# Fitting a nanobody to PemK

The surface this nanobody covers on PemK, a growth inhibitor from Sphingomonas, is part strand and part loop. It presents aliphatic side chains, prolines and a phenylalanine, along with positively charged lysines and arginines.

The target sequence, possibly one domain of the protein: MKFVRGMIVVGAGKGDFSGKPRPFLIVRSDLFADHATISLCPLTSVISGTNLFRVSLEASAETGLFRDSEIQIDKVDTLDRNKIVKIIGTIPITTMTRVDDALRRWLEL

The starting nanobody: QLQLVESGGGLVQAGGSMRLSCAASRNIANDAVGWHRQAPGKQRELVAKIVDGEITYADSVKGRFTISRDNTKNTVYLQMNSLKVEDTAVYYCAAGLEGGIWAYWGQGTQVTVSS

This is the structural model for those sequences.
Amino acid sequence: MKFVRGMIVVGAGKGDFSGKPRPFLIVRSDLFADHATISLCPLTSVISGTNLFRVSLEASAETGLFRDSEIQIDKVDTLDRNKIVKIIGTIPITTMTRVDDALRRWLEL
Amino acid sequence: QLQLVESGGGLVQAGGSMRLSCAASRNIANDAVGWHRQAPGKQRELVAKIVDGEITYADSVKGRFTISRDNTKNTVYLQMNSLKVEDTAVYYCAAGLEGGIWAYWGQGTQVTVSS
Repeated sequence: MKFVRGMIVVGAGKGDFSGKPRPFLIVRSDLFADHATISLCPLTSVISGTNLFRVSLEASAETGLFRDSEIQIDKVDTLDRNKIVKIIGTIPITTMTRVDDALRRWLEL
Repeated sequence: QLQLVESGGGLVQAGGSMRLSCAASRNIANDAVGWHRQAPGKQRELVAKIVDGEITYADSVKGRFTISRDNTKNTVYLQMNSLKVEDTAVYYCAAGLEGGIWAYWGQGTQVTVSS
């Protein structure tokens, strides 16, 4: 399974491999596609409304979401690639641009 | 974890009716649930969903299809009336996961509408 930046995936989060898969946005550069770990941001349907370290994401067939969500830039994390169980969609390029900006802001780059 | 099994598909003539059932392996009363379909050569599309008690239909099926849920039987239904040849597809039952995604899917049931 090939994982590229901008994919929404389902992964087994830290602490509970067997019971609680959750959605993530892949933010790791495709330059490192062969690396064993993948940097990603979790998604949540609990809307905070801030645009500083959260990026809104609309439900659509392309995203695979059943309701509007937020990409949690402030919770960027890593998973081993073998913890990703499914690819469910991709985000629009315009949304990825907002993710890029939020990551630069969060990380002071 | 959660298993979903569709039943009730088959062959039906245009103008006919059919009811699909989706049996869940656990209580799904508080879960988002929905029906999707995939016609040959097309992308999977939403048909109907129940999210937070609110029902939404695709425009192509409004007034003809009805989604419902029987929580005592852990079963989701899709009543399909006035069927058209364009409704021919594999129909999938789906349930939501935290974070707003369709994470659990059945294997699908074929619906074929003949003219």

All structures here are predicted, and every binding outcome is inferred from them rather than measured. Numbering is sequential along each chain and follows no antibody scheme. Each mutant is made from and compared with the baseline, the best design so far, and a substitution is kept only if it improves on that baseline.

## CDR3 and CDR1

What happens on changing the binder's isoleucine 101 to arginine, where CDR3 rests against the target's Val10, Pro23, Leu65 and Ile88? Predicted affinity decreases, and the mutant has no reliable placement on PemK. A charged group is probably a poor match for this nonpolar patch.

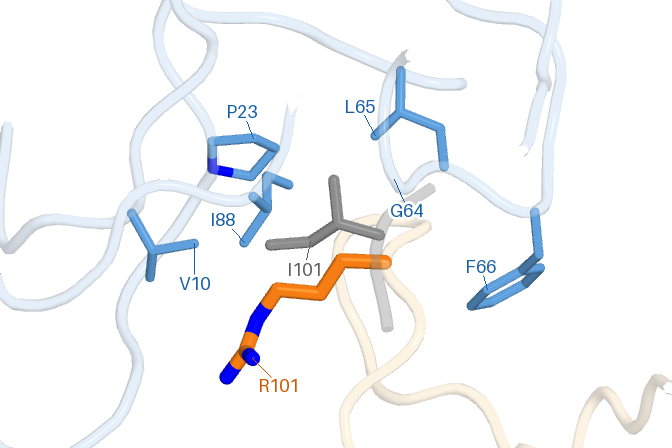
Isoleucine 101 (gray) to arginine (orange), with target residues Val10, Pro23, Gly64, Leu65, Phe66 and Ile88 in blue. Dashes in these pictures mark polar contacts in a single prediction; the text follows the consensus of the predictions, so the two can differ.

The binder's Gly96 only grazes the target's Phe66, so how does glycine 96 to tryptophan fare? This mutant is predicted to bind more weakly, and its position is uncertain. CDR3 may lack room for the rings, or may depend on glycine's backbone freedom.

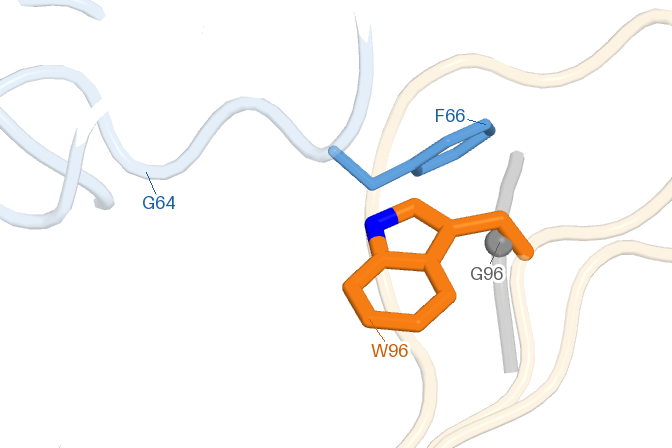
Glycine 96 to tryptophan, overlaid on the earlier pose, with target Gly64 and Phe66.

Does asparagine 30 to aspartate matter, at a CDR1 position with no consistent target contact? It is predicted to be helpful, and Asp30 joins the baseline. The aspartate makes no lasting contact either, so the contacts do not explain the gain.

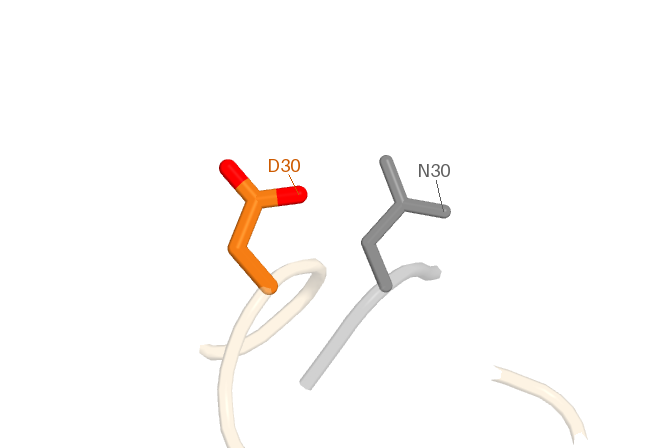
Asparagine 30 to aspartate, with no target residue near enough to draw.

In CDR3, Leu97 lies against the target's Val10 and Pro21. What follows from leucine 97 to lysine? Predicted affinity increases greatly, and Lys97 is carried forward. The nanobody shifts, leaving the lysine just brushing the target's Phe66, while the binder's Glu98 gains contact with target Lys20. Binder Gly99 loses a backbone hydrogen bond to target Ser69, and binder Ile101 leaves target Leu65. The benefit may come from the new seating more than from any contact of the lysine itself.

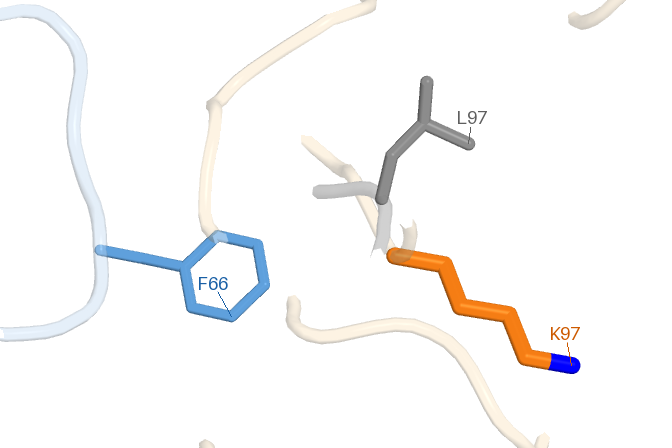
Leucine 97 to lysine, with the old binder overlaid on the new pose beside target Phe66.

With the binder's Glu98 now against the target's Lys20, what does glutamate 98 to aspartate do? Predicted affinity is essentially unchanged, so Glu98 stays. The shorter side chain hardly reaches Lys20, but keeping the negative charge may be enough.

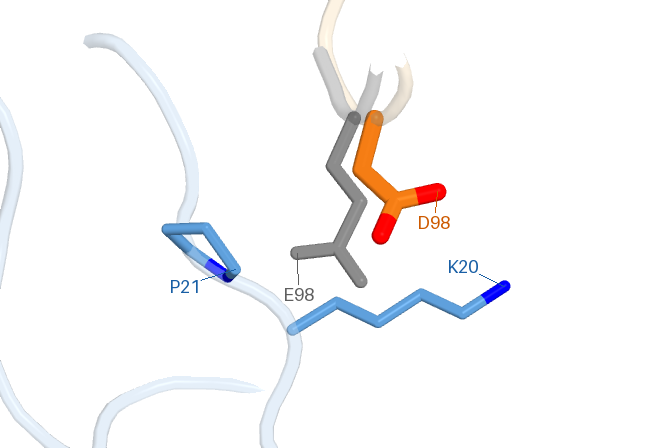
Glutamate 98 to aspartate, with target Lys20 and Pro21.

## Around the target's Phe66

The binder's Gly100 shares a backbone-to-backbone hydrogen bond with the target's Phe66. How does the design respond to glycine 100 to lysine? It is predicted to bind far more weakly, and no dependable pose emerges. A long, positive side chain may be crowded here, or repelled by the target's nearby Arg67.

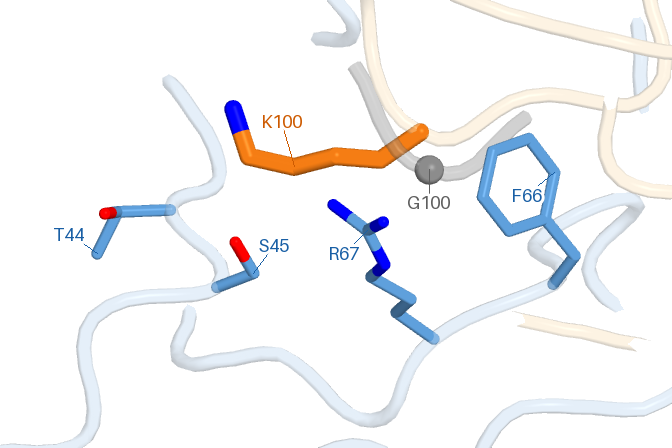
Glycine 100 to lysine, with target Thr44, Ser45, Phe66 and Arg67.

What about glycine 96 to tyrosine, back where CDR3 skims the target's Phe66? Predicted affinity decreases sharply. Tyr96 contacts target Pro21 and hydrogen bonds to its backbone, while the binder's Ile101 and Ala103 gain contacts with target Arg22 and Pro21, respectively. However, binder Trp102 loses both its backbone hydrogen bond and its packing with target Gly64. The ring seems to displace CDR3 at a cost the new contacts cannot repay.

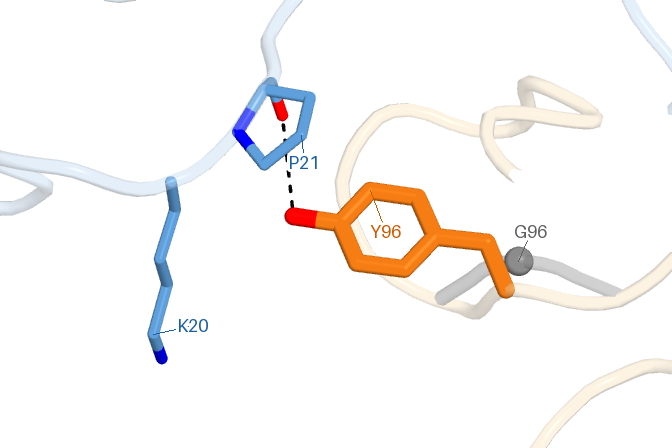
Glycine 96 to tyrosine, with the old binder overlaid on the new pose beside target Lys20 and Pro21.

Ala32 in CDR1 sits against the target's Phe66, so what comes of alanine 32 to leucine? The substitution is predicted to be very harmful, leaving the complex poorly defined. The space beside Phe66 probably fits a methyl group and little more.

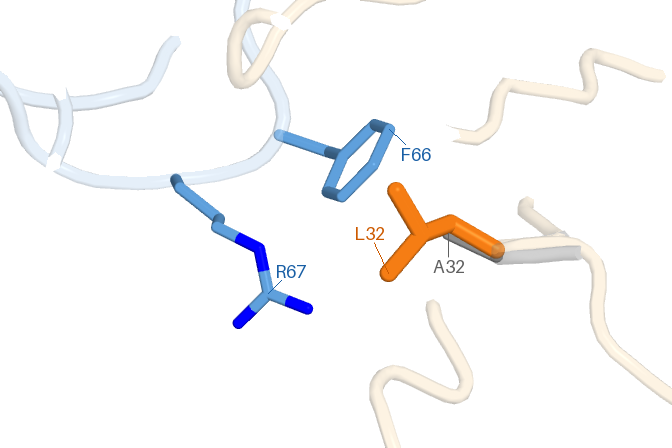
Alanine 32 to leucine, overlaid on the earlier pose, with target Phe66 and Arg67.

How does glycine 100 to serine fare, where the binder's backbone bonds to that of the target's Phe66? The mutant is predicted to bind more tightly and becomes the baseline. Ser100 keeps that bond, nestles against target Phe66 and Arg67, and adds a hydrogen bond to Arg67. Its small polar side chain appears to find a partner without disturbing the loop.

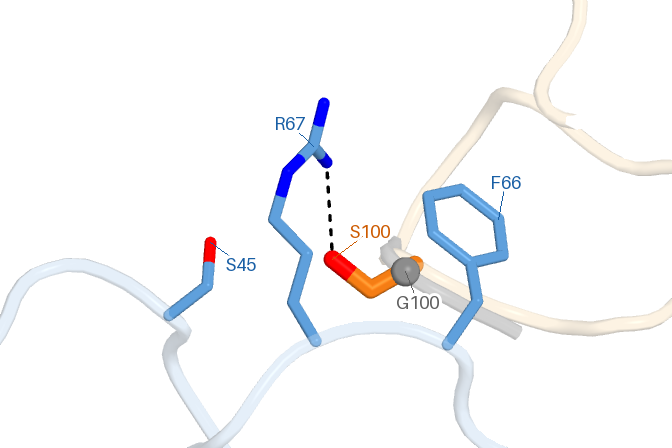
Glycine 100 to serine, with target Ser45, Phe66 and Arg67.

Given the slight contact between the binder's Lys97 and the target's Phe66, does lysine 97 to aspartate make a difference? A large decrease in predicted affinity follows, with no convincing pose. Lysine outperforms both leucine and aspartate, so its positive charge or long reach may support the loop's arrangement, although direct contacts do not show how.

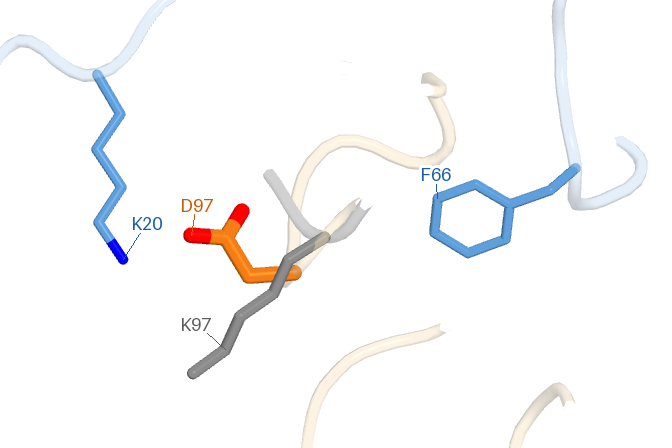
Lysine 97 to aspartate, with target Lys20 and Phe66.

## Along the target's loop from Gly64 to Arg67

The binder's Trp102 lies across the target's Gly64, Leu65 and Phe66, with a backbone-to-backbone hydrogen bond to Gly64. What is the effect of tryptophan 102 to isoleucine? It is predicted to be harmful, although Ile102 keeps all these contacts. Binder Gly99 gains a backbone hydrogen bond to target Arg67 and binder Trp105 reaches target Ala61, but binder Ser100 loses its packing against Phe66 and Arg67. The smaller side chain probably covers the loop less fully.

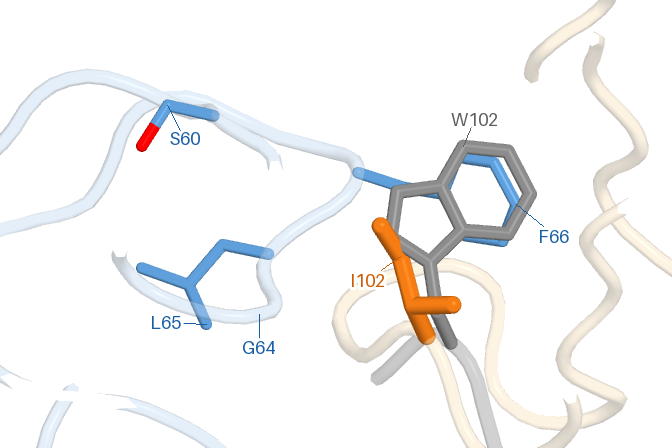
Tryptophan 102 to isoleucine, with target Ser60, Gly64, Leu65 and Phe66.

Val51 in CDR2 touches the target's Phe66 and Arg67, so where does valine 51 to glutamate lead? Predicted affinity decreases greatly. Glu51 keeps both contacts and forms a salt bridge with Arg67, while the binder's Ser100 loses its hydrogen bond to that arginine. The salt bridge may not repay this loss and the cost of taking a carboxylate out of water beside an aromatic ring.

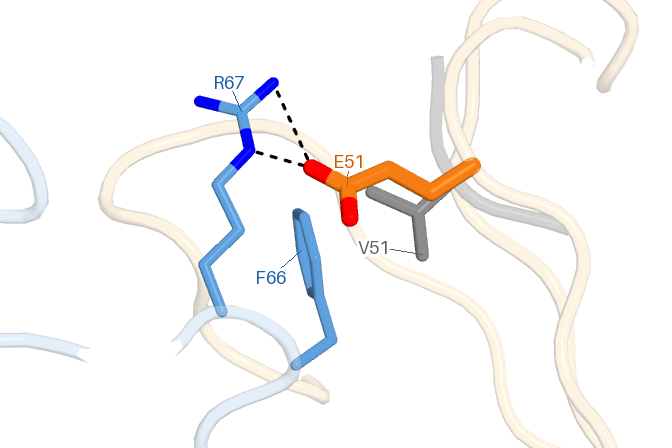
Valine 51 to glutamate, with target Phe66 and Arg67.

What does tryptophan 102 to leucine do where the binder spans the target's Gly64, Leu65 and Phe66? This mutant is predicted to bind much more weakly and cannot be placed with confidence. Being hydrophobic is apparently not sufficient here.

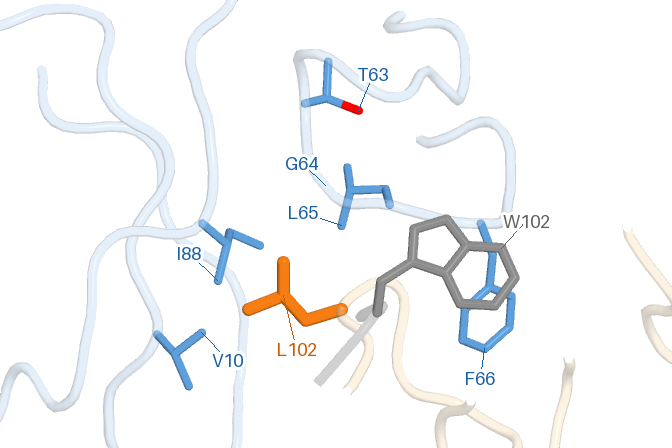
Tryptophan 102 to leucine, overlaid on the earlier pose, with target residues including Gly64, Leu65 and Phe66.

And tryptophan 102 to methionine, which offers the same target loop a flexible side chain? Predicted affinity decreases steeply, again without a trustworthy pose. All three replacements suggest that the broad, flat indole matters, though the contacts leave unclear why isoleucine costs least.

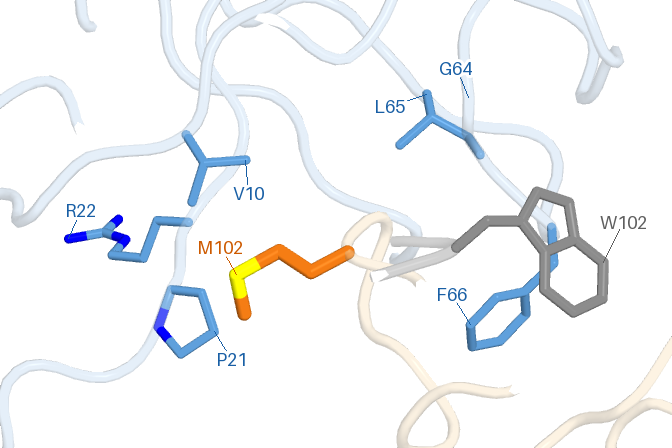
Tryptophan 102 to methionine, overlaid on the earlier pose, with target residues including Gly64, Leu65 and Phe66.

## CDR3 between the strands and the loop

The backbone of the binder's Ala103 hydrogen bonds to the target's Lys86. What results from alanine 103 to tyrosine? Predicted affinity increases, and Tyr103 enters the baseline. The hydrogen bond is no longer seen, but the tyrosine lies against target Pro21 and Lys86. A proline ring and the carbon chain of a lysine both suit an aromatic face, which probably accounts for the gain.

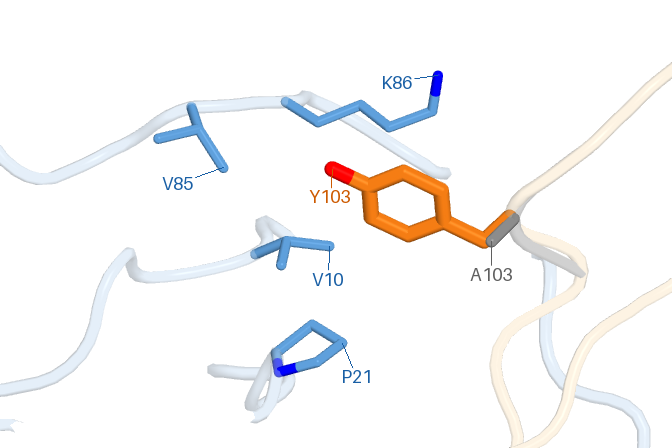
Alanine 103 to tyrosine, with target Val10, Pro21, Val85 and Lys86.

The binder's Ser100 touches and hydrogen bonds to both Phe66 and Arg67 of the target, so how does serine 100 to methionine compare? The mutant is predicted to bind more weakly. Met100 keeps the backbone bond and reaches target Pro23, Leu43, Thr44, Ser45 and Leu65, but gives up serine's hydrogen bond to Arg67. Although binder Gly99 gains a backbone bond to Arg67, the binder's Val51, Glu98 and Ile101 lose contact with target Arg67, Pro21 and Val10, respectively. Accommodating methionine seems to loosen the surrounding fit.

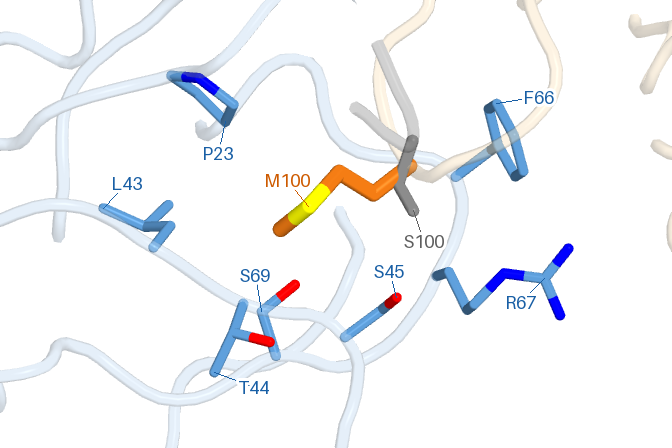
Serine 100 to methionine, with target residues including Pro23, Leu43, Ser45, Phe66 and Arg67.

What of serine 100 to isoleucine, a branched side chain at that same contact with the target's Phe66 and Arg67? It too is predicted to be harmful. Ile100 retains the backbone bond and touches target Pro23, Leu43, Ser45 and Arg67, and binder Gly99 again bonds to Arg67. Yet serine's hydrogen bond to Arg67 is gone, binder Val51 leaves that arginine, and the binder's Ile101 and Tyr103 leave target Pro21. Added bulk probably disrupts more than it contributes.

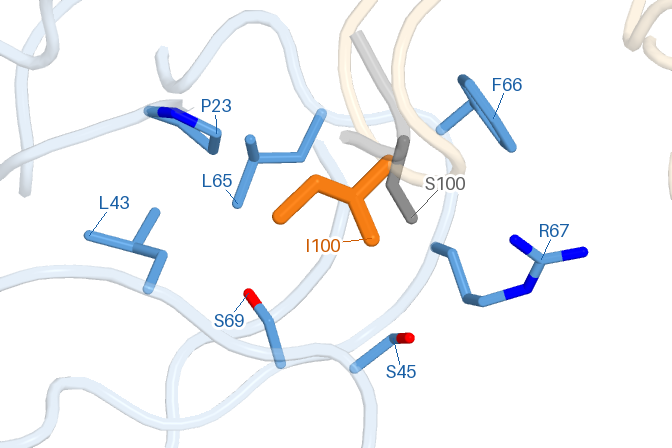
Serine 100 to isoleucine, with target residues including Pro23, Leu43, Ser45, Phe66 and Arg67.

## The whole interface

The best design combines asparagine 30 to aspartate, leucine 97 to lysine, glycine 100 to serine and alanine 103 to tyrosine. It is predicted to bind far more tightly than the starting nanobody, through a confidently modelled interface.

Its sequence: QLQLVESGGGLVQAGGSMRLSCAASRNIADDAVGWHRQAPGKQRELVAKIVDGEITYADSVKGRFTISRDNTKNTVYLQMNSLKVEDTAVYYCAAGKEGSIWYYWGQGTQVTVSS

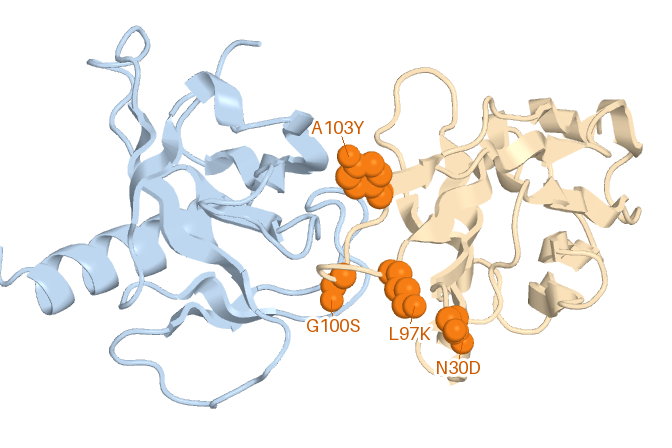
The whole complex, with the target pale blue, the binder pale orange and the side chains that differ from the start as orange spheres.

The predictions favor a binder that surrounds the target's Phe66 and pairs with the backbone of its loop. On the binder, this means a small Ala32, a nonpolar Val51 and a broad aromatic Trp102, with Lys49, Ser100 and Trp102 supplying hydrogen bonds to the target backbone. The target's Arg67 is best met by a salt bridge from binder Asp52 and a hydrogen bond from the small, polar Ser100.

Across the neighbouring surface, they favor a hydrophobic binder Ile101 on target Val10, Pro21, Pro23 and Ile88, and an aromatic binder Tyr103 on target Pro21 and Lys86. Either acidic residue serves at binder position 98, while Lys97 and Asp30 are preferred despite little or no direct contact.

In the binder, the predictions argue against large rings at 96, leucine at 32, bulky side chains at 100, aliphatic replacements at 102, arginine at 101 and a negative charge at 51 or 97. Extra contacts, even a salt bridge, can come with lower predicted affinity when they displace hydrogen bonds to the target's Gly64 or Arg67.